The target is ATP synthase subunit delta from Bacteroidota.

Target sequence: MLNPRVASRYAKSLLDLAAEKGQLEPVHADMLYLQQLIKGSRDFLGLLRSPVIKADTKIKAINAVTAGKVSPITTVFIELMTSKAREAVLPEIITSFIQQYKEHKGIQTVKLTTAVPVSDALKNEIIAQVKKTGGFDKLELEETVDPNIIGGFVLQAGDKLIDASIAYDLKNISRQFENNDFIYKVR

Starting binder sequence: GEEEEEELEEMLFERARRKFRRLLELRESGNPEAYRAFLRQVEREGAEELRLEEAAEEEEEEEEEQ

Modelled complex:
């Protein structure tokens, strides 16, 4: 059984119920908080993954760590997952929830890979052009720097193919890199 | 095979969704004893569900080795 599919189904359940109860935004904030907690605490991740701690003890420990930081819906969800012995999948569930939340809000993620970090002004120009040409209302840019690429940058708009008008406009933006950032720095 | 596993997963997921909703109802009712009792029931049922999943995985491994 693949963790991504299981995690996606549980994340969908949490998202749907949170939206039904009018608490989607508090639960989204809780998911962001929990994601940072997991990244920043080996002890908390170890608690989630422990095979020897009984469910009721694990629930008490998780609740103690998260006290006053998460909503009641999130607390109940964690207790459900822990009682079902699925708490080890919580990191994946949290990641999937955040992605599904973006889809629910119509936030399109665009991945930008460049040879060097780009200015905020150029990032904003790329965002504006992708929004205009692709018809996106809200857009989030994920930047990756890969010194090994050739030709300035690589742009991927989620799982959609870039049509010819986007590619043409981005080629003109890429030439600005060659004159100011990419070629100048590669020299 | 895979179709039967997908149907089992969907059934278990739908049961989990109903349990989630029920726990929220019990939490809102302000009856912690009923909430905790239902959570223990969830734990008992989850252990059995896990055993079923593990048995199915073990059977698939034996078939592949043949």
């Amino acid at each position: 059984m693949l963790n991504p599919r299981v995690a996606s189904r549980y994340a969908k359940s949490l998202l749907d119920l949170a939206a039904e109860k009018g608490q989607l935004e508090p639960v989204h904030a809780d998911m962001l908080y929990l994601q940072q907690l997991i990244k920043g605490s080996r002890d908390f991740l170890g608690l989630l993954r422990s095979p020897v701690i009984k469910a009721d003890t694990k629930i008490k420990a998780i609740n103690a760590v998260t006290a006053g930081k998460v909503s009641p819906i999130t607390t109940v969800f964690i207790e459900l997952m822990t009682s079902k012995a699925r708490e080890a999948v919580l990191p994946e569930i949290i990641t999937s929830f955040i992605q599904q939340y973006k889809e629910h809000k119509g936030i399109q993620t665009v991945k930008l890979t460049t040879a060097v970090p780009v200015s905020d002004a150029l990032k904003n120009e790329i965002i504006a052009q992708v929004k205009k040409t692709g018809g996106f209302d809200k857009l989030e840019l994920e930047e990756t720097v890969d010194p090994n690429i050739i030709g300035g940058f690589v742009l991927q708009a989620g799982d959609k193919l870039i049509d010819a008008s986007i590619a043409y406009d981005l080629k003109n933006i890429s030439r600005q890199f060659e004159n100011n950032d990419f070629i100048y720095k590669v020299r | 095979g895979e179709e039967e596993e997908e149907e089992l997963e969907e059934m278990l997921f739908e049961r989990a969704r109903r349990k989630f909703r029920r726990l929220l109802e019990l939490r809102e009712s302000g009856n912690p004893e009923a909430y905790r009792a239902f959570l223990r029931q969830v734990e008992r049922e989850g252990a059995e569900e896990l055993r079923l999943e593990e048995a199915a995985e073990e059977e698939e491994e034996e078939e592949e080795e043949q």

Every verdict on binding here came from a prediction, as did every structure, and nothing was measured.

## Design 1: L39V

L39V shortened a leucine on the binder's second helix that lay against target E79. The predicted effect was negative, so the starting sequence remained the best design so far. V39 only grazed target I59 and S83, and binder L24 lost its contact with target V76. Valine probably lacked the reach to cover the nonpolar stem of the target glutamate.

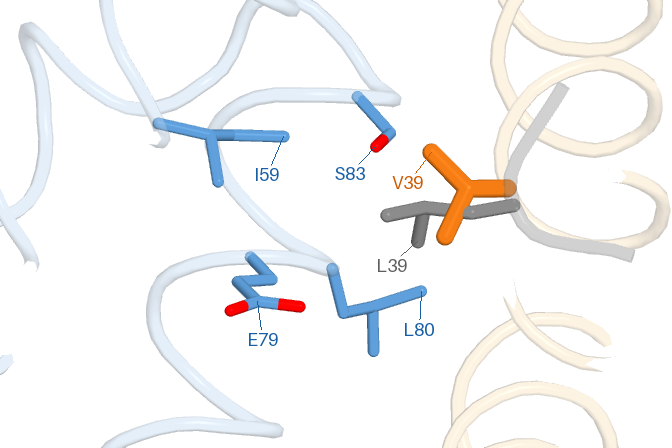
L39V near target I59, E79, L80 and S83, with the old side chain in gray, the new one in orange and target residues in blue. Each close-up shows one of several predicted models, with close polar atoms joined by dashes; a bond that most other predictions lack is treated as absent in the text.

## Design 2: F13I

On the binder's first helix, F13I replaced a ring that rested against target R9 and S13. This had a negative predicted effect and was dropped. I13 touched target R9 and K12, and binder R17 gained a salt bridge to target D16, but binder E10 and A16 lost their links to target R9 and K84, respectively. A flat ring may have seated this stretch of helix better than a branched chain.

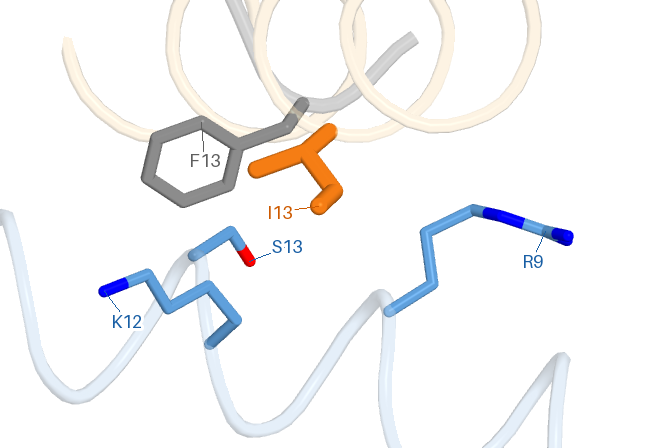
F13I with target R9, K12 and S13, the old binder overlaid on the new pose.

## Design 3: E49M

Binder E49, on the second helix, formed a salt bridge with target K84, and E49M removed its charge. The predicted effect was negative, and glutamate stayed. Methionine found no lasting partner, and the bridge from binder E53 to target R86 disappeared too. This basic patch on the target apparently needed acidic partners.

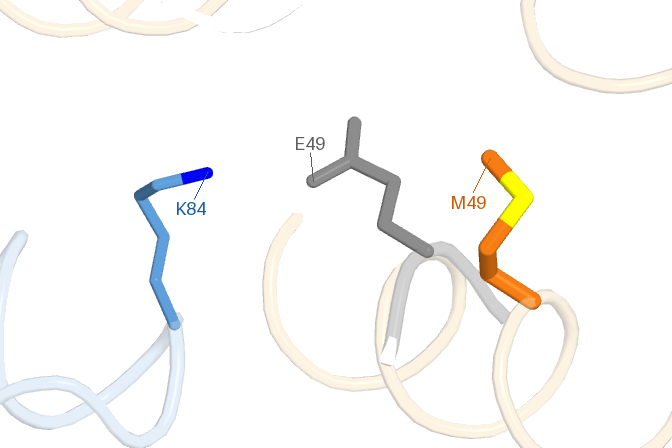
E49M shown with target K84.

## Design 4: L24V

L24V trimmed a first-helix leucine that contacted target L17, I73 and V76. Against the best design so far, the predicted effect was roughly neutral, and the edit was not adopted. Valine still reached target L17 and V76, which suggested that the missing contact with I73 contributed little from this position.

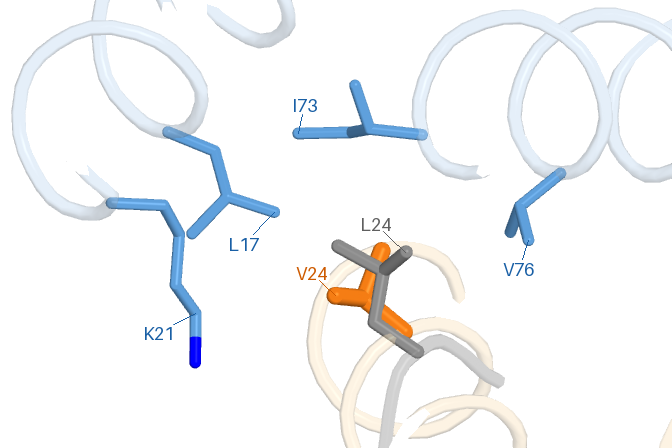
L24V among target L17, K21, I73 and V76.

## Design 5: E28P

E28P put proline in place of a first-helix glutamate that paired with target K21. The edit was discarded after a negative predicted effect. P28 made no consistent contact with the target. Losing the salt bridge could explain this, although proline also lacks the backbone hydrogen bond donor that a helix uses, and the two costs could not be separated.

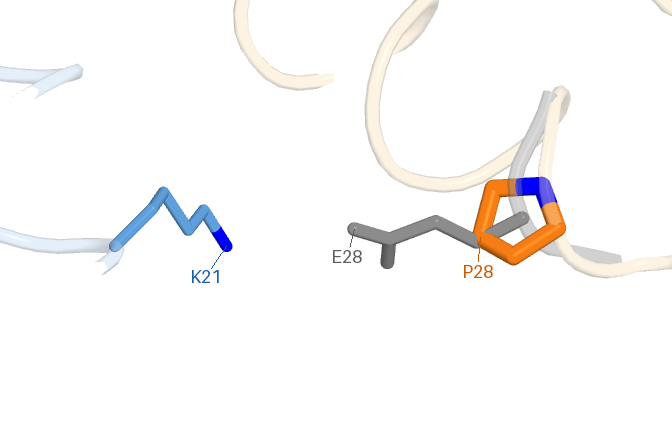
E28P shown with target K21.

## Design 6: E43V

Binder E43, on the second helix, only brushed target A55 and S83 before E43V made it nonpolar. The predicted effect was strongly negative, and the edit was rejected. Valine sat more closely against both residues, while binder L24 traded target V76 for K21. These contacts did not explain so large a drop. Losing the charge may have mattered, along with valine's weak preference for helices.

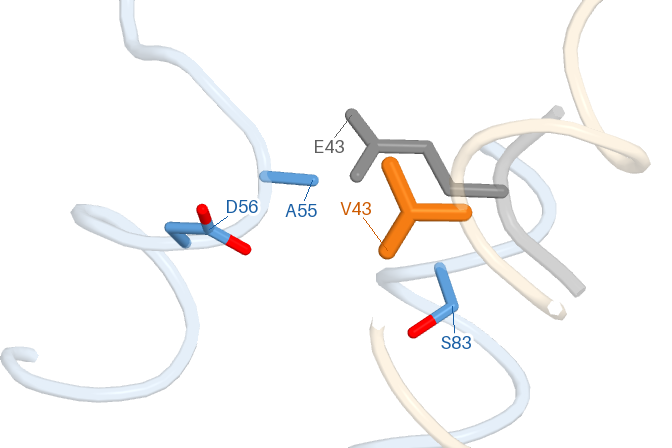
E43V beside target A55, D56 and S83.

## Design 7: E10D

E10D shortened a first-helix acid that formed a salt bridge with target R9. Its predicted effect was negligible, leaving the best design so far unchanged. Aspartate made the same bridge, so the exact length of the side chain seemed unimportant here.

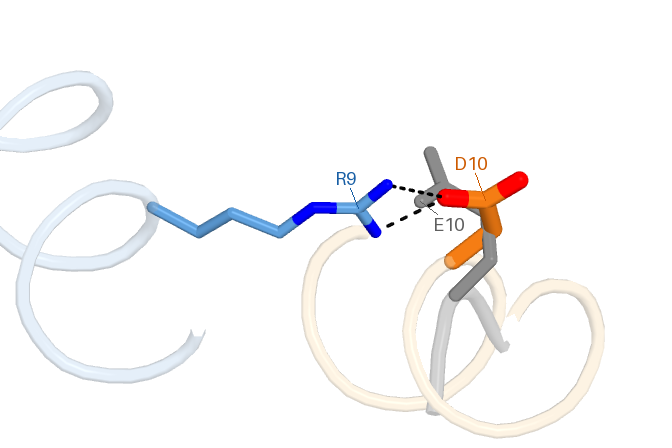
E10D shown with target R9.

## Design 8: F20W

Binder F20, on the first helix, nestled among target L14, L17, I73, V76, F77 and L80. Enlarging its ring through F20W had a negative predicted effect, so phenylalanine was retained. Tryptophan picked up target S13 but lost I73 and V76, while binder R27 gained a contact with target P72. The larger ring probably could not settle into this hydrophobic pocket in the same way.

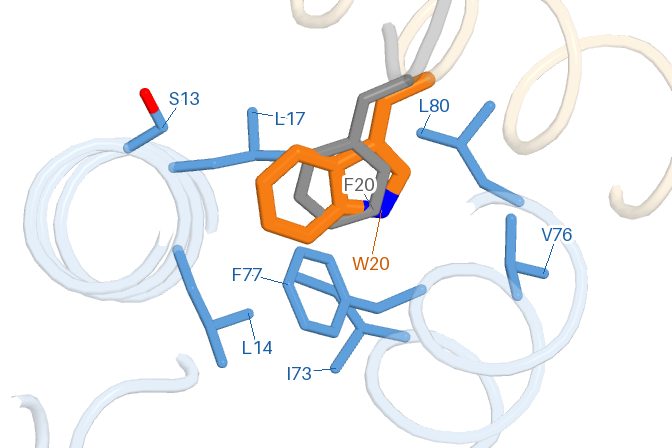
F20W with target S13, L14, L17, I73, V76, F77 and L80.

## Design 9: L24Q

L24Q introduced a polar amide where the binder's leucine met target L17, I73 and V76. The predicted effect came out negative, and the edit was set aside. Glutamine kept target L17 and I73 but not V76, and binder F20 added target S13. The likely cost was an amide partly shielded from water by side chains that could offer it no hydrogen bonds.

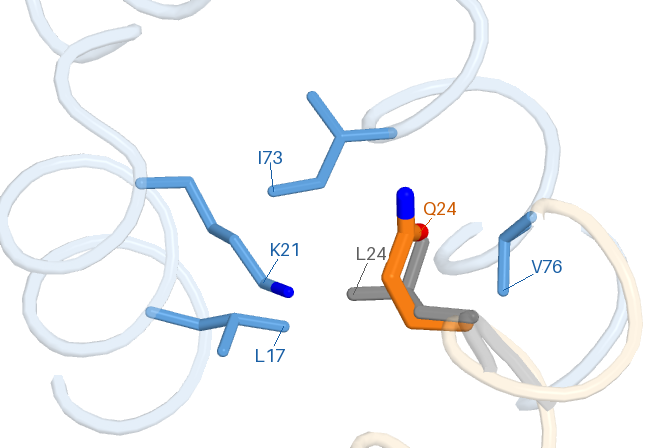
L24Q among target L17, K21, I73 and V76.

## Design 10: E43L

E43L placed leucine at the second-helix position where glutamate lightly touched target A55 and S83. A negative predicted effect ruled it out. Leucine contacted target A55, D56, I59 and S83, and binder L50 reached target A85, but binder L24 and V42 lost target V76 and S83, respectively. Since leucine suits helices well, helix preference alone could not account for both edits here. The position seemed to favor a charged or polar residue over extra nonpolar contact.

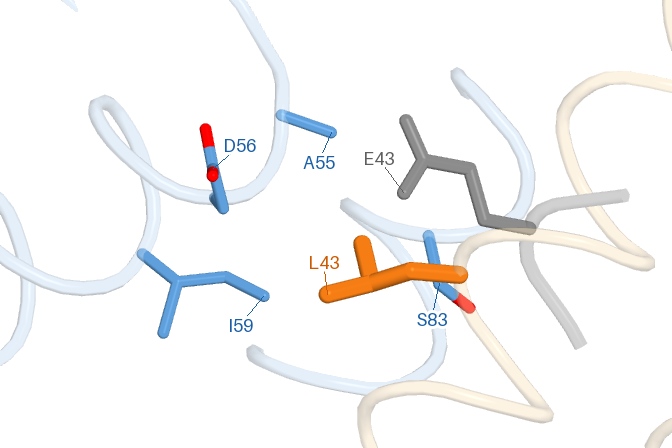
E43L beside target A55, D56, I59 and S83.

## Design 11: A16M

A16M lengthened a small first-helix residue that sat against target K84. The predicted effect was about neutral, and alanine stayed. Methionine extended to target Y10, L80 and M81 while keeping K84. There was evidently room for it, but the cost of ordering a flexible side chain may have offset the added burial.

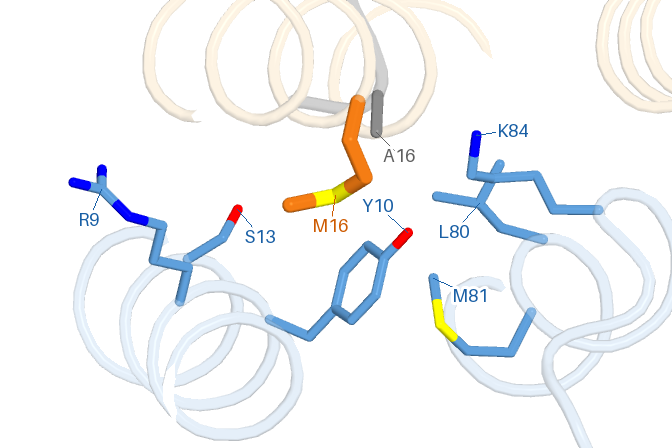
A16M with target R9, Y10, S13, L80, M81 and K84.

## Design 12: F20I

F20I removed the binder's aromatic ring from the pocket lined by target L14, L17, I73, V76, F77 and L80. Relative to the best design so far, the predicted effect was negative, and the edit went no further. Isoleucine reached only target L17, F77 and L80. Other contacts shifted too, with binder L24 leaving target L17 and binder E10 losing target R9. With both a larger and a smaller replacement disfavored, the pocket appeared matched to phenylalanine's shape.

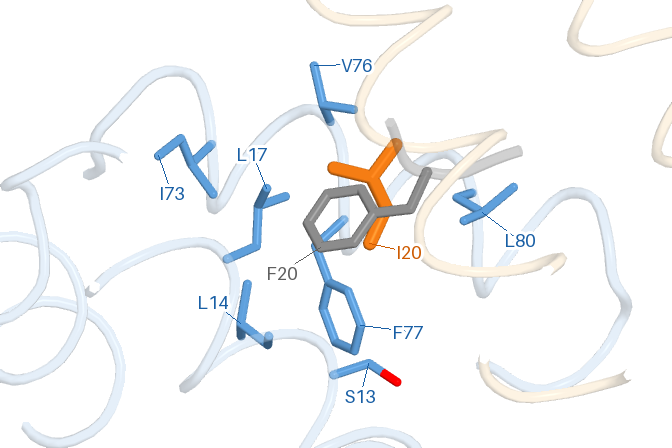
F20I with target S13, L14, L17, I73, V76, F77 and L80.

## Design 13: L24A

L24A cut the binder leucine facing target L17, I73 and V76 back to a methyl group. There was essentially no predicted effect, and the edit was not kept. Alanine only skimmed target L17, K21 and V76, while binder R17 bridged to target D16 and binder F20 touched target S13. Those gains may have compensated, but taken with valine and glutamine, the result suggested that being nonpolar mattered more here than being large.

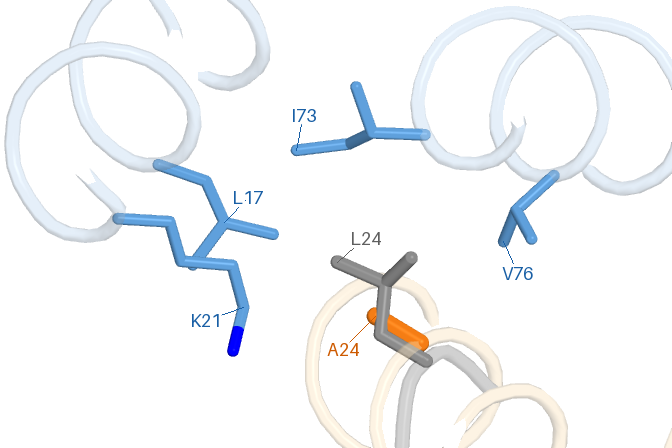
L24A among target L17, K21, I73 and V76.

## Design 14: L23V

Binder L23, on the first helix, leaned on target V76 and L80. Shortening it with L23V had a neutral predicted effect, so the starting sequence was still the best design so far. Valine preserved both contacts, which probably explained the tolerance. Earlier in the helix, gains and losses seemed to cancel, with binder L12 meeting target R9 as binder E10 and F13 let go of it.

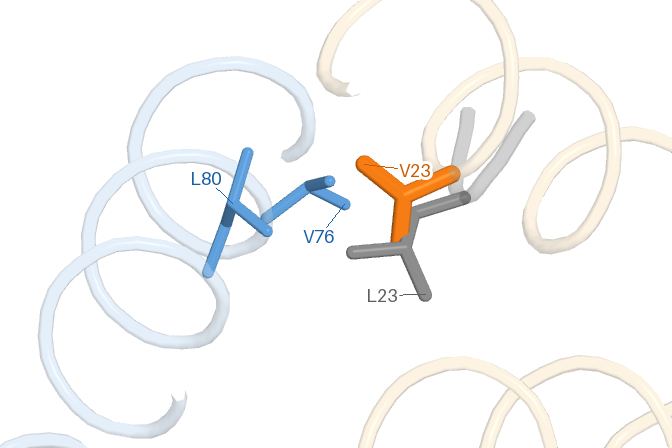
L23V beside target V76 and L80.

## Design 15: Y35W

Y35W replaced a second-helix tyrosine that lay against target V76 and E79 and hydrogen-bonded to the latter. The predicted effect was large and negative, and tyrosine remained. Tryptophan still touched target E79, but both the hydrogen bond and the V76 contact were gone. Tyrosine likely suited this spot because its ring covered a nonpolar surface while its hydroxyl reached the neighboring carboxylate.

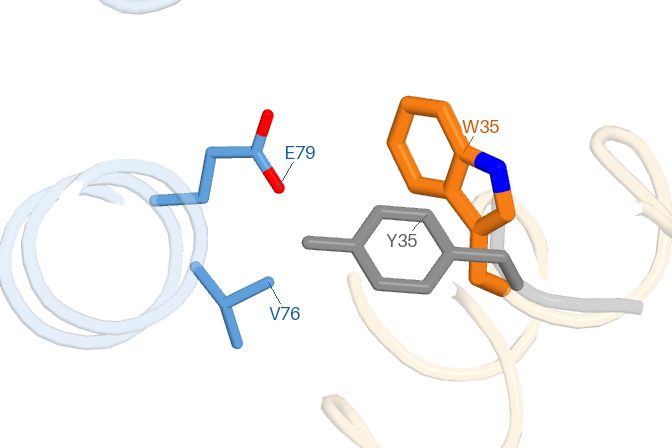
Y35W beside target V76 and E79.

## Design 16: A56L

A56L enlarged a second-helix alanine that had no stable contact with the target. The predicted effect was positive, making this the best design so far. Leucine did not engage the target either, so any benefit was presumably indirect. Binder F13 gained target V6, binder L50 met target R86, and binder E53 formed a hydrogen bond to target Y10. Meanwhile binder F13 and A16 lost target S13 and K84, respectively. Leucine may have altered how the binder's helices sat together, though the contacts did not establish that.

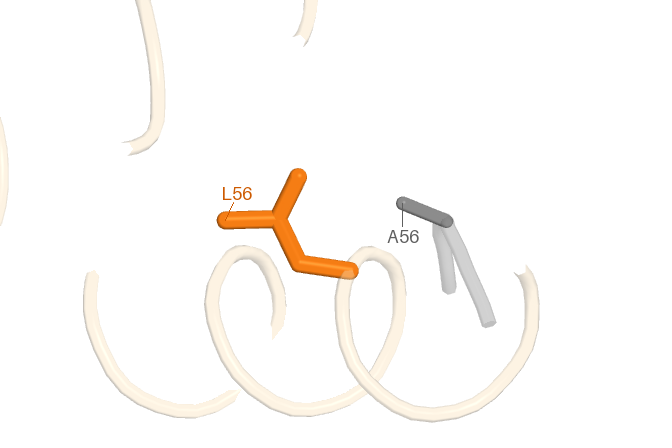
A56L with the old binder overlaid on the new pose and no target residue near enough to draw.

## Design 17: E9A

With A56L in place, E9A removed a first-helix glutamate that now bridged to target R5 and R9. Its predicted effect was positive, and the best design so far carried both edits from here. Alanine only grazed target R9, and binder E10 lost its bridge to that arginine. However, binder E60 paired with target R9 and binder E64 with target R5. Removing the acid may have freed the arginines for better-placed partners on the second helix.

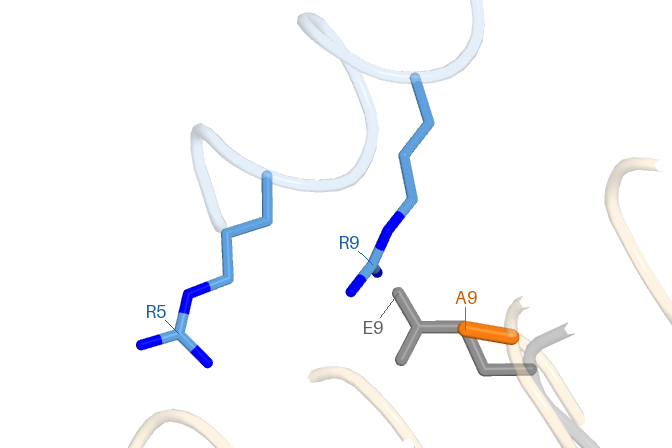
E9A shown with target R5 and R9.

## Design 18: E53K

E53K reversed the charge of a second-helix glutamate that lay against target Y10 and R86, hydrogen-bonded to Y10 and formed salt bridges with K84 and R86. The predicted effect was sharply negative, and the edit was discarded. Lysine lost those interactions and put a positive charge near target R86. Binder L50 and E57 also came away from target R86 and N3, respectively. Repulsion and the broken polar network probably outweighed new contacts, such as a bridge from binder E6 to target R9.

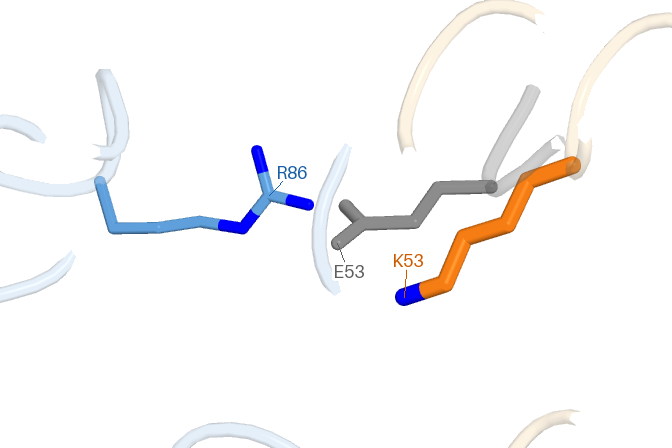
E53K with target R86, the old binder overlaid on the new pose.

## The final design and what the predictions favored

The best design overall was design 17, which added A56L and E9A to the starting binder and had a confidently predicted interface.

Final binder sequence: GEEEEEELAEMLFERARRKFRRLLELRESGNPEAYRAFLRQVEREGAEELRLEEALEEEEEEEEEQ

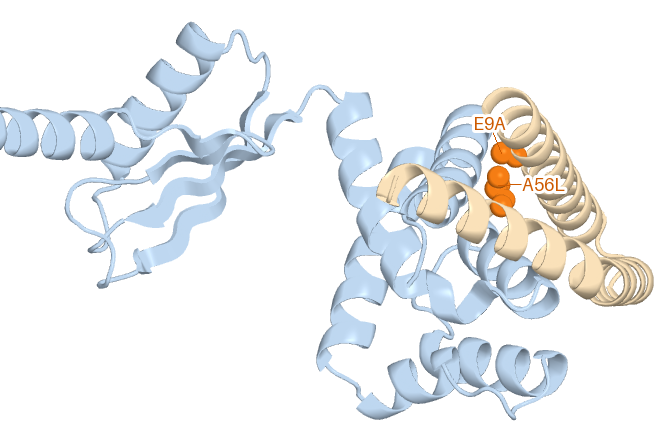
The whole final complex, with the target in pale blue, the binder in pale orange and the side chains changed by E9A and A56L as orange spheres.

The predictions favored a hydrophobic center with phenylalanine at binder position 20, fitted among target L14, L17, I73, V76, F77 and L80. Around it, they preferred tyrosine at binder position 35 for its hydrogen bond to target E79, leucine over valine at 39, and phenylalanine over isoleucine at 13. Binder positions 23 and 24 accepted smaller nonpolar side chains.

Beyond that center, the predictions favored acids facing the target's basic residues. Binder E49 and E53 served the patch around target K84 and R86, while binder E60 and E64, which were never edited themselves, took over the patch at target R5 and R9. Leucine at binder position 56 helped without a steady target contact, and on that background alanine did better than glutamate at 9.

The binder changes to avoid, by these predictions, were above all a positive charge at 53, tryptophan at 35 and valine at 43. Also disfavored were leucine at 43, resizing the side chain at 20, a polar amide at 24, proline at 28 and losing the acid at 49.